# Substitutions in an antibody Fv directed at a Bacteroidota histidine kinase

Target, a Bacteroidota histidine kinase or one domain of it: MNEKPNLDYIQKISGGDQAFEEKLLAVIRKEIVVEIDEYQENMKELLLDKASENIHKLKHKISILGLEKGYKIAVEFEEELKRGDFCHKEQFDEILKNILTFINES

Starting Fv: VH: QVQLQQSGPELVRPGVSVKISCKGSGYTFTDYQMHWVKQSHAESLEWIGVILPRLGMANYNQKFKDKATMTVDISSSTAYLELARLTSEDSAIYYCARDPILERYIDYWGQGTLVTVSS VL: DIVMTQTPKFLLVSAGDKVTITCKASQSISNYLTWYQQKPGQSPKLLIYYASSRFAGVPDRFTGSGYGTDFTFTISTVQAEDLAVYFCQQSTINPLTFGGGTKVEIK

This is the structural model for those sequences.
Amino acid sequence: MNEKPNLDYIQKISGGDQAFEEKLLAVIRKEIVVEIDEYQENMKELLLDKASENIHKLKHKISILGLEKGYKIAVEFEEELKRGDFCHKEQFDEILKNILTFINES
Amino acid sequence: QVQLQQSGPELVRPGVSVKISCKGSGYTFTDYQMHWVKQSHAESLEWIGVILPRLGMANYNQKFKDKATMTVDISSSTAYLELARLTSEDSAIYYCARDPILERYIDYWGQGTLVTVSS
Amino acid sequence: DIVMTQTPKFLLVSAGDKVTITCKASQSISNYLTWYQQKPGQSPKLLIYYASSRFAGVPDRFTGSGYGTDFTFTISTVQAEDLAVYFCQQSTINPLTFGGGTKVEIK
């Protein structure tokens, strides 16, 4: 299944309130860019405990952007990094790329 | 074990405000959204609103927008409901309840906080 | 707001009877309907989510069905401990809204 970032959850919680929806998206956009940059830097430096902490925060926003499978991958990857495994790194990085594309186009 | 522990009952005079607490334990507090629900007499449940703890953002039922203020303290894993300018119509049991973000159902409720507004 | 109309408001039954409660939504809510049980003096407890899925630890005498606007909750063989008020609730869009409740008493 080819899952994509979406506004389904954000629209549900907003209940049709466009001002709230726009404010929530703005907060997510501002925070997620910083968090992705921190994740990428920690992975580059092989600071795996710190990278796992970055994933912990990022999975929350992955959830808010409606990525059900992406959330499960993030949970697994977070645990993998704690033991030095990289099985889901490529999938997780693809999720982050899709999120950045989505945010820039909206 | 998931628990939502609410503060004790409140007996207050009209016109004052109260602040109810709800401490979450046994789970990652910021991975769930927190709802507040009013139960007045006669089998009546009304949704007050929801707060996203990591973002501190709250969305209110329009009926309660001028009555209720929801906040969180992430460091203590505690959500708060403040009710302003109380009247007898505000006498009720108030519940906190959590909801996993990706699911569309509340899975656990607090024990409730009885608020009694008397002259 | 989505109005949830729950019927009946009251049921007096004997142990062993089948209980049926209906809930109608004013617009489609897909399967995003939840059933709660609230025993006297207790907070609501989750029984059924997504219209038909039993929550962990819920006995299989409790079932739910429906999609769209019309939903049914059933207790196949009611027991004395099932004395409670039962509520439906939609989770399709905020504000979350509840049915008016059904009080079930056992004679």

The site was largely helical. The binder's heavy chain (HC) covered hydrophobic target residues, including Ile13, Phe20, Leu24 and Ile64, and reached Tyr9 and His60. Its light chain (LC) met the target from Lys12 to Gly15. Residues labelled HC or LC belong to the binder, and all others to the target. Numbering is sequential along each chain.

All structures and binding effects here were computed, and none should be taken as an experimental finding.

## Round 1: HC Asn59Tyr and LC Ile93Glu

Versus the starting design, HC Asn59Tyr with LC Ile93Glu was predicted to bind worse. HC Asn59 had rested against Phe20, and LC Ile93 against Gly15. The variant could not be placed reliably, so the cost might have come from either the larger ring or the new charge.

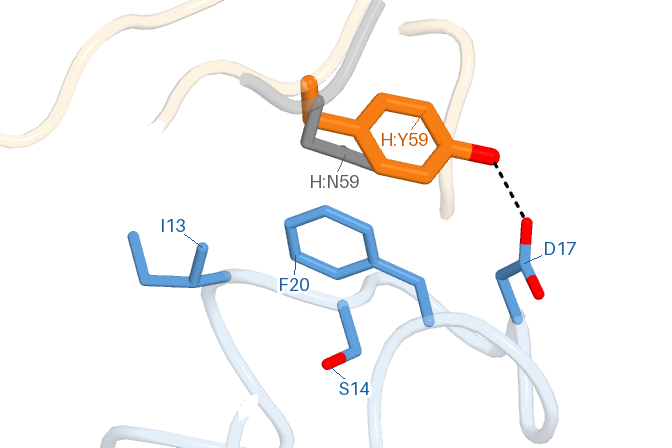
HC Asn59Tyr, with the old side chain gray, the new one orange, and target Ile13, Ser14, Asp17 and Phe20 blue. These views use one predicted model apiece and draw its polar contacts as dashes; the description keeps to bonds found in a majority of the models.

## Round 2: HC Asn59Tyr and LC Ser91Arg

HC Asn59Tyr with LC Ser91Arg amounted to a large predicted setback. LC Ser91 had grazed Lys12, where an arginine might bring like charges together. No dependable pose emerged, and that effect could not be separated from placing tyrosine beside Phe20.

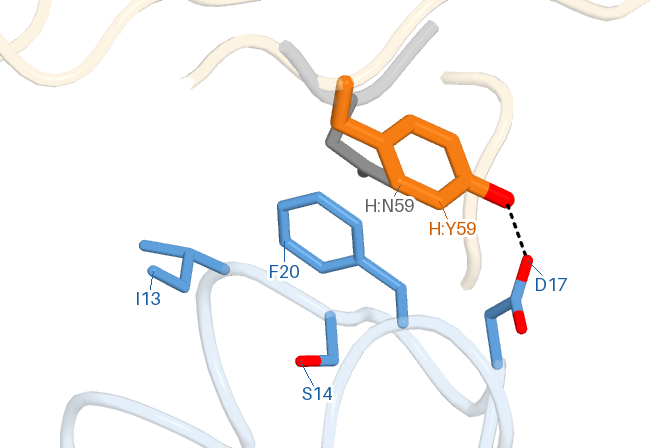
HC Asn59Tyr with target Ile13, Ser14, Asp17 and Phe20.

## Round 3: LC Leu96Pro

Under LC Leu96Pro, the modelled interaction was strongly disfavoured. The leucine had only brushed Lys12, yet the variant had no clear binding position. Proline restricts the backbone and may have distorted CDR-L3, the loop that met this part of the target.

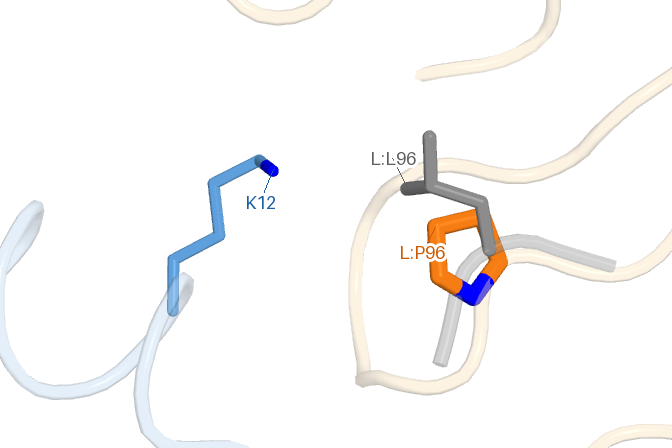
LC Leu96Pro, laid onto the earlier pose, with target Lys12.

## Round 4: LC Asn94Val

Versus the incumbent, still the starting design, LC Asn94Val was predicted to bind better and was kept. Valine gave up asparagine's hydrogen bonds to Lys12 and the Ile13 backbone, but retained the backbone-to-backbone bond with Lys12 and the packing against Ile13.

HC Asn59 gained hydrogen bonds to the backbone of Ile13 and Ser14, while HC Leu52 lost its packing with Ile13 and HC Met57 with Val27. A small nonpolar side chain plausibly suited Ile13 and cost less to withdraw from water than an amide.

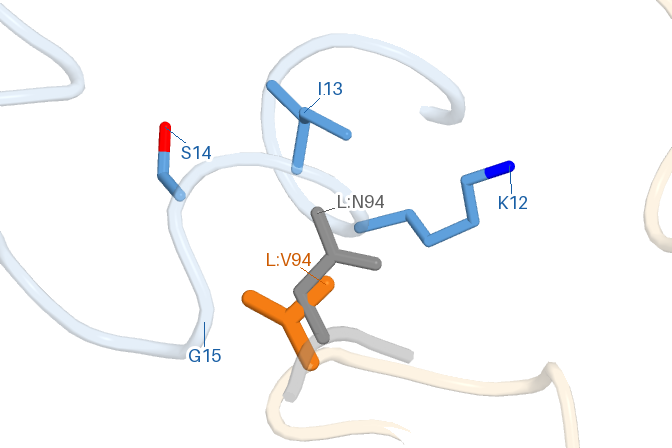
LC Asn94Val with target Lys12, Ile13, Ser14 and Gly15.

## Round 5: HC Val50Trp, HC Asn59Asp and LC Ser91Asn

The prediction for HC Val50Trp, HC Asn59Asp and LC Ser91Asn was a major setback. HC Val50 had lain against Ile13, HC Asn59 had bonded to the target backbone, and LC Ser91 had skimmed Lys12. Tryptophan may have been too large, and aspartate lacks asparagine's hydrogen-bond donor, but no reliable pose was available to test either idea.

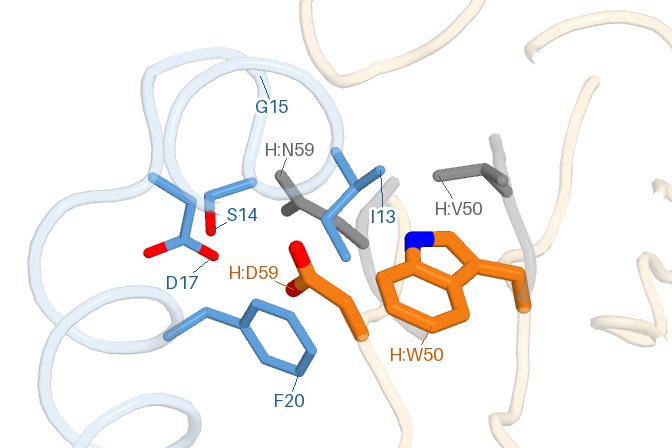
HC Asn59Asp and HC Val50Trp with target Ile13, Ser14, Asp17 and Phe20.

## Round 6: HC Gln33Val and HC Ile101Leu

With HC Gln33Val and HC Ile101Leu, computed binding was heavily disfavoured. HC Gln33 had hydrogen-bonded to Tyr9, and HC Ile101 had fitted against Tyr9, Ser63 and Ile64. Valine's side chain cannot hydrogen-bond and leucine branches differently, so either could have disturbed the fit around Tyr9. The variant's placement was uncertain.

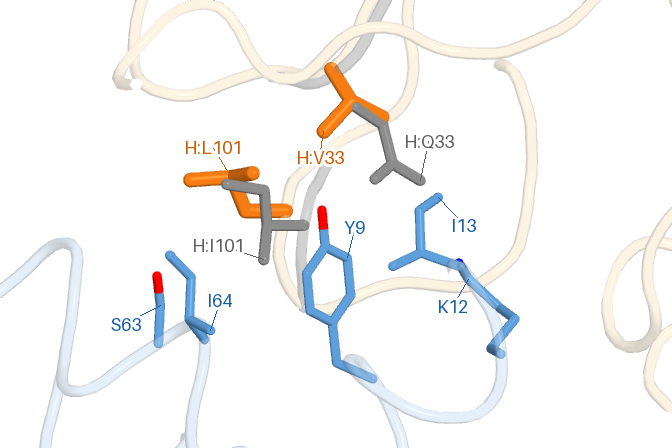
HC Ile101Leu and HC Gln33Val, laid onto the earlier pose, with target Tyr9, Ser63 and Ile64.

## Round 7: HC Leu55Trp and HC Met57Tyr

Against the incumbent, HC Leu55Trp with HC Met57Tyr was expected to bind far worse. HC Leu55 had lightly touched Leu24, Val27, Ile28 and Glu31, while HC Met57 had covered Phe20, Lys23 and Leu24. The variant lacked a convincing pose, perhaps because the bulky rings together crowded this helix.

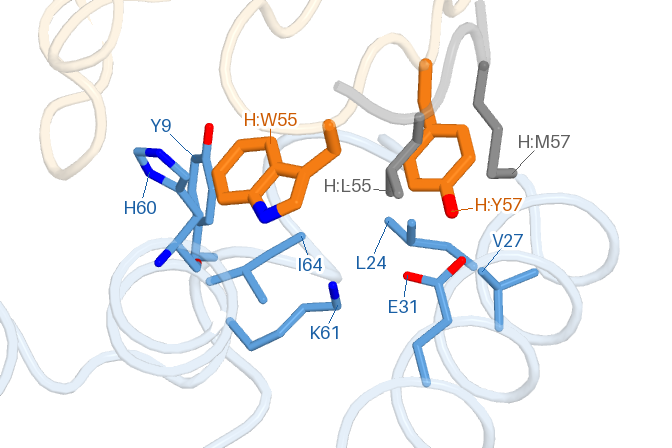
HC Leu55Trp and HC Met57Tyr with target Leu24, Val27, Glu31 and Lys61.

## Round 8: HC Leu102Ser

HC Leu102Ser alone was a predicted setback. The CDR-H3 leucine had contacted Ser63, Gly66, Glu68 and Tyr71. Serine kept only the Tyr71 packing and made a backbone hydrogen bond to Ser63, apparently too little to repay the lost surface. HC Arg54 also came against Lys57 and near the like charge of Lys61.

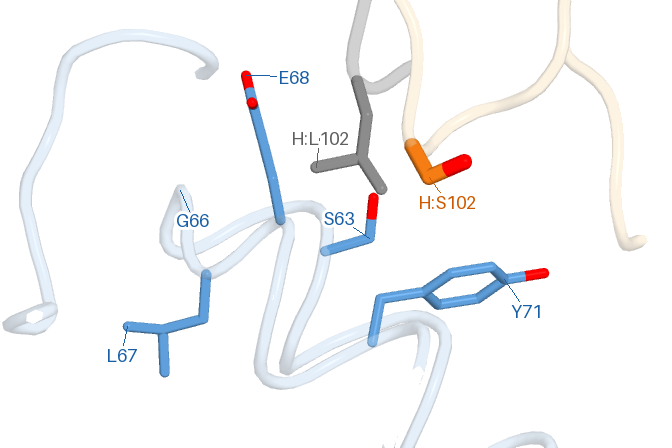
HC Leu102Ser with target Ser63, Gly66, Glu68 and Tyr71.

## Round 9: HC Ala58Val, HC Leu102Ser and LC Ser91Leu

Under HC Ala58Val, HC Leu102Ser and LC Ser91Leu, the predicted interaction was strongly disfavoured. HC Val58 and LC Leu91 added bulk but still only grazed Phe20 and Lys12, respectively. HC Ser102 kept faint contact with Ser63 and Glu68. A new salt bridge from HC Asp99 to Lys12 evidently did not compensate.

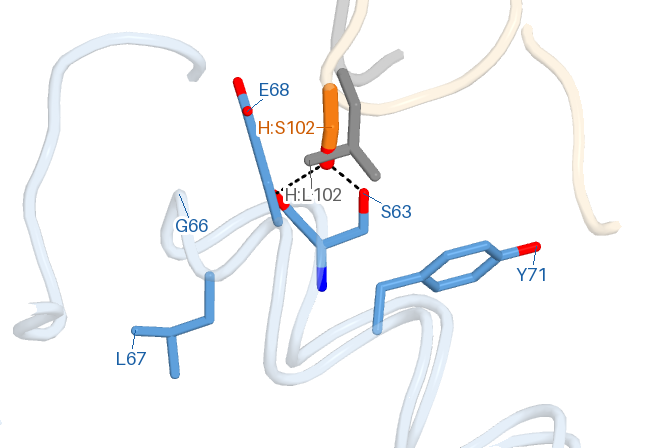
HC Leu102Ser with target Ser63, Gly66, Leu67, Glu68 and Tyr71.

## Round 10: HC Gln33Leu, HC Leu55Phe and HC Leu102Ser

Versus the incumbent, the variant with HC Gln33Leu, HC Leu55Phe and HC Leu102Ser was predicted to bind better, and all three were carried forward. Where leucine had hardly reached the target, HC Phe55 packed against Leu24, Val27, Glu31 and Lys61. HC Leu33 lost the Tyr9 hydrogen bond, and HC Ser102 packed only against Tyr71.

Elsewhere, HC Asp31 exchanged a hydrogen bond to Tyr71 for one to His56, HC Leu52 regained Ile13, and HC Glu103 no longer lay near Glu68, although HC Arg54 approached Lys61. The ring's fuller packing was a plausible source of the gain, but no variant isolated it.

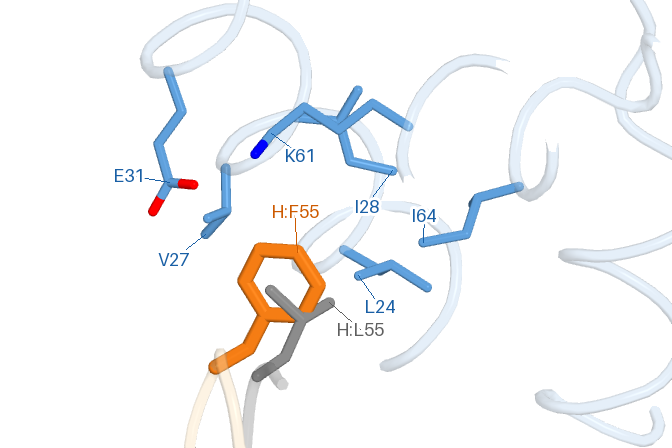
HC Leu55Phe with target Leu24, Val27, Ile28, Glu31, Lys61 and Ile64.

## Round 11: HC Leu52Tyr, HC Ala58Tyr and LC Val94Ser

Together, HC Leu52Tyr, HC Ala58Tyr and LC Val94Ser were a large computed setback. HC Leu52 had packed against Ile13 and Leu24, LC Val94 had also met Ile13, and HC Ala58 had brushed Phe20. No trustworthy pose resulted. The tyrosines may have crowded this hydrophobic patch, or serine may have covered it poorly.

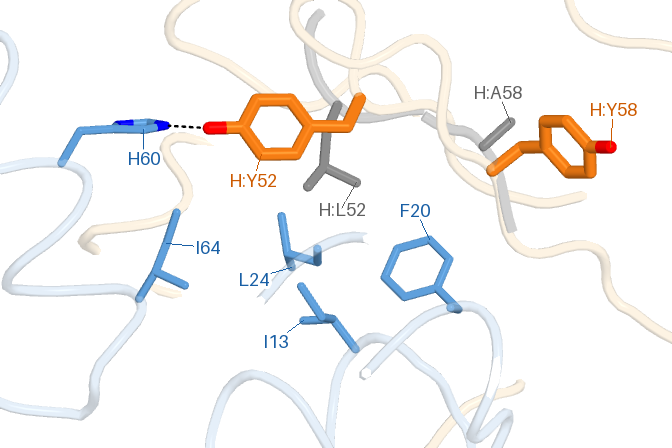
HC Leu52Tyr and HC Ala58Tyr with target Ile13, Phe20 and Leu24.

## Round 12: HC Asp31Tyr, HC Ala58Asp and HC Asp99Ile

With HC Asp31Tyr, HC Ala58Asp and HC Asp99Ile, modelled binding was sharply disfavoured. HC Asp31 had hydrogen-bonded to His56 and His60, and HC Asp99 had formed a salt bridge with Lys12. Removing these partnered carboxylates while adding one near Phe20 probably spoiled the chemical match, though the new geometry remained unresolved.

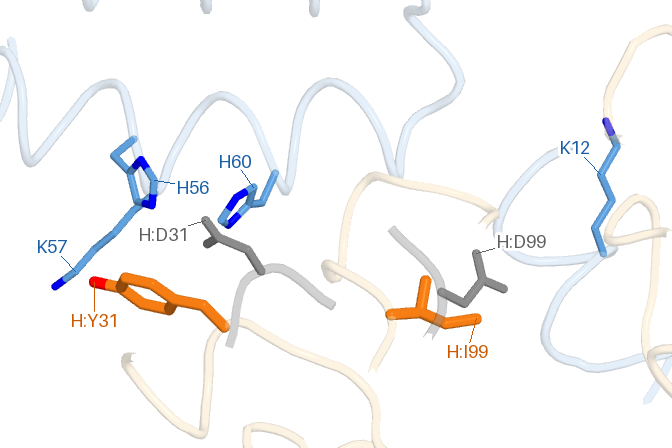
HC Asp31Tyr and HC Asp99Ile with target Lys12, His56, Lys57 and His60.

## Round 13: HC Arg54Met and HC Met57Leu

Compared with the incumbent, HC Arg54Met with HC Met57Leu was predicted to bind better, and both substitutions were retained. The arginine had sat near the positive charges of Lys57 and Lys61, whereas HC Met54 made no persistent contact. HC Leu57 held Lys23 and Leu24 but let go of Phe20. Relief of repulsion may have outweighed the lost packing, although neither change was tried alone.

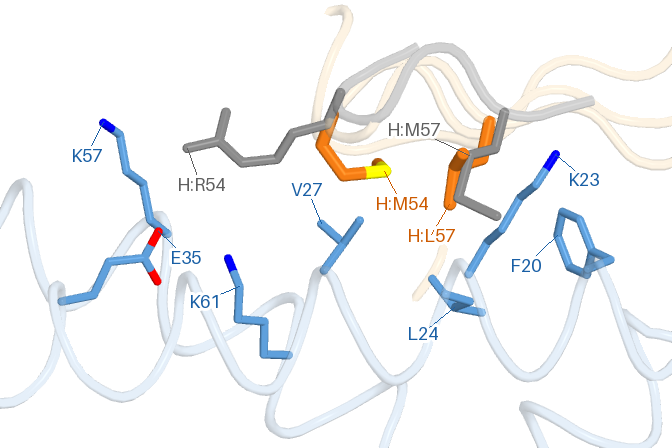
HC Met57Leu and HC Arg54Met with target Phe20, Lys23, Leu24, Lys57 and Lys61.

## Round 14: LC Val94Trp

LC Val94Trp came out as a major predicted setback. Tryptophan preserved the backbone bond with Lys12 and the Ile13 packing. However, HC Leu52 lost Leu24, HC Phe55 lost Glu31 and HC Ile101 lost its backbone bond to Ser63, while HC Leu57 gained Phe20. The large ring seemed to be accommodated at the expense of the heavy chain's fit.

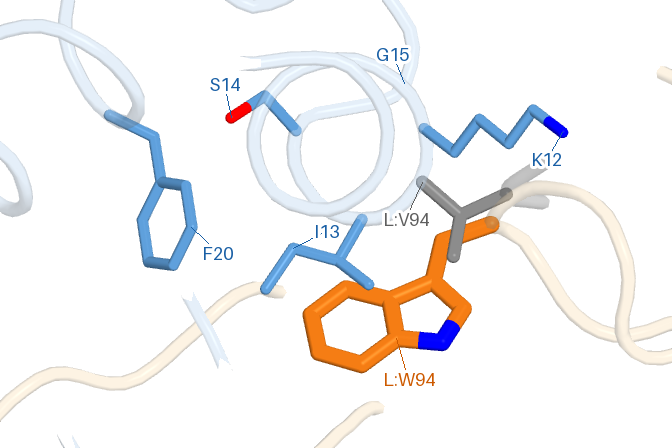
LC Val94Trp with target Lys12, Ile13, Ser14, Gly15 and Phe20.

## Round 15: HC Gly56Glu and LC Thr92Tyr

Under HC Gly56Glu and LC Thr92Tyr, the modelled interaction was favoured, and this variant became the incumbent. LC Tyr92 lay against Lys12, which threonine had scarcely reached, and an aromatic face can suit lysine's long side chain. Neither HC Gly56 nor HC Glu56 made steady contact, so that substitution's share was unclear.

HC Ser102 left Tyr71, packed against Tyr9, and formed a backbone hydrogen bond to Tyr9 and a hydrogen bond to Ser63. HC Ile101 lost its backbone bond to Ser63.

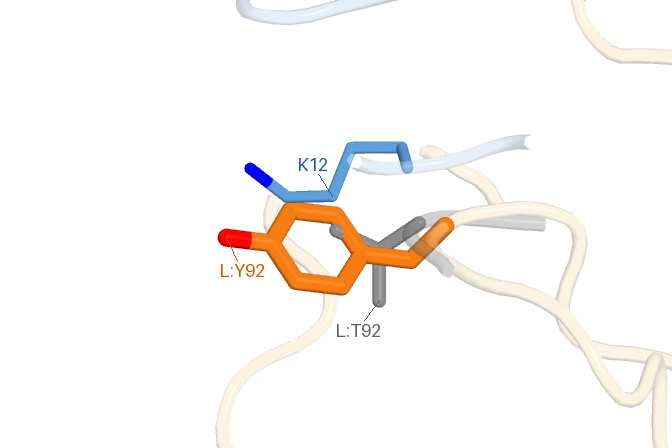
LC Thr92Tyr with target Lys12.

## Round 16: HC Met54Ser, HC Leu57Asp and HC Ser102Tyr

Versus the incumbent, the combination of HC Met54Ser, HC Leu57Asp and HC Ser102Tyr was predicted to bind far worse. HC Met54 had by then settled against His60, HC Leu57 had covered Lys23 and Leu24, and HC Ser102 had engaged Tyr9 and Ser63. The variant could not be positioned with confidence. Lost packing, a charge beside Leu24 and crowding near Tyr9 were all possible causes.

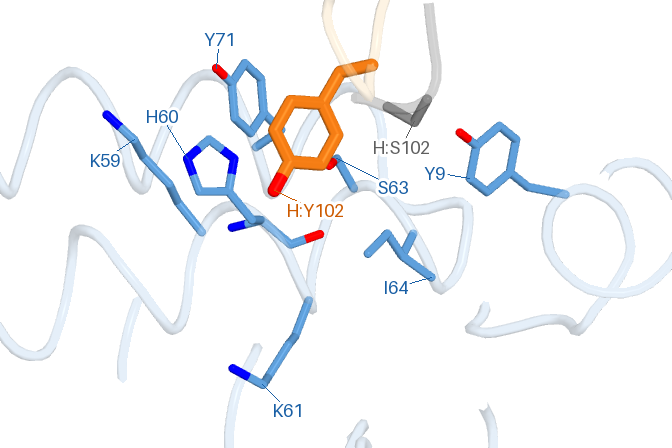
HC Ser102Tyr, laid onto the earlier pose, with target Tyr9, His60, Ser63 and Tyr71.

## Round 17: HC Phe55Asn and HC Ser102Asn

The computed result for HC Phe55Asn with HC Ser102Asn was a large setback. The phenyl ring had spanned Leu24, Val27, Ile28, Glu31, Lys61 and Ile64, but HC Asn55 reached only Val27. HC Asn102 kept the backbone bond to Tyr9 while losing the Tyr9 packing and the Ser63 hydrogen bond.

Among other shifts, HC Asp31 lost His56 and HC Lys65 lost its salt bridge with Asp17, while HC Asp99 gained one with Lys12. Lost hydrophobic packing probably mattered, though the substitutions were not separated.

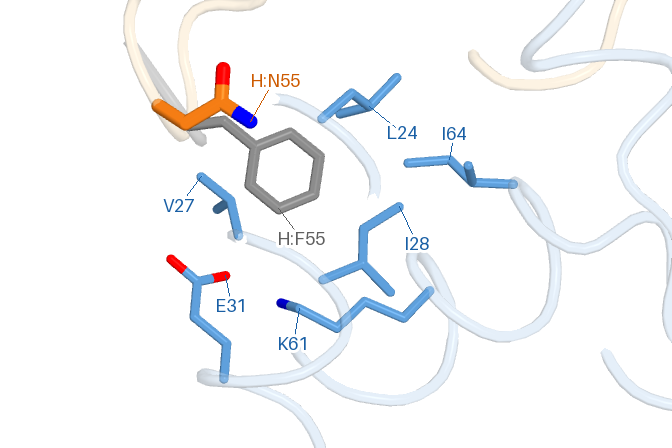
HC Phe55Asn with target Leu24, Val27, Ile28, Glu31, Lys61 and Ile64.

## The resulting design

The best design came from round 15 and was predicted to bind far better than the start, with a confidently modelled interface. It carried Gln33Leu, Arg54Met, Leu55Phe, Gly56Glu, Met57Leu and Leu102Ser in the HC, and Thr92Tyr and Asn94Val in the LC.

Final Fv: VH: QVQLQQSGPELVRPGVSVKISCKGSGYTFTDYLMHWVKQSHAESLEWIGVILPMFELANYNQKFKDKATMTVDISSSTAYLELARLTSEDSAIYYCARDPISERYIDYWGQGTLVTVSS VL: DIVMTQTPKFLLVSAGDKVTITCKASQSISNYLTWYQQKPGQSPKLLIYYASSRFAGVPDRFTGSGYGTDFTFTISTVQAEDLAVYFCQQSYIVPLTFGGGTKVEIK

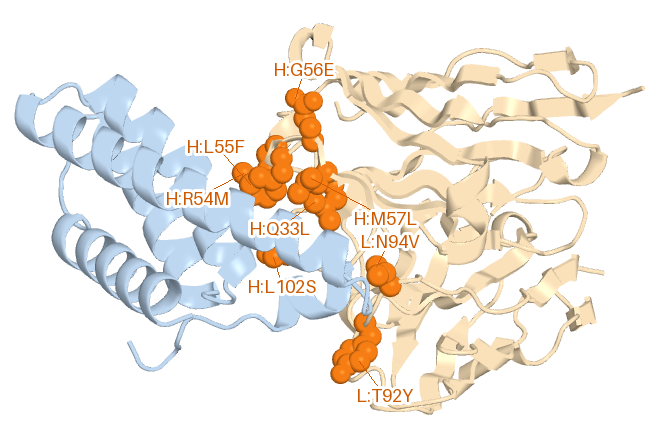
The final complex, with the target pale blue, the binder pale orange and the side chains that differ from the start as orange spheres.

## What this target wants from a binder

The predictions favoured hydrophobic CDR-H2 side chains around Leu24: HC Leu52, HC Leu57 and a phenyl ring at HC position 55 reaching across to Ile64. Near Lys57 and Lys61, they favoured a design with neutral HC Met54 in place of arginine. Along Lys12 to Gly15, the preferred CDR-L3 offered aromatic LC Tyr92, nonpolar LC Ile93 and compact LC Val94.

Polar partners completed the modelled interface: HC Asp31 for His56 and His60, HC Asn59 for the Ile13 and Ser14 backbone, HC Arg104 for Asp8, and HC Lys65 for Asp17. HC Ile101 covered His60 and Ile64. HC Ser102 bonded to Tyr9 and Ser63, but was disfavoured when introduced alone.

The clearest things to avoid were tryptophan at LC position 94 and proline at LC position 96. Combined substitutions also argued, less specifically, against crowding CDR-H2 with several large rings, making HC positions 55 or 57 polar, and removing HC Asp31 and HC Asp99.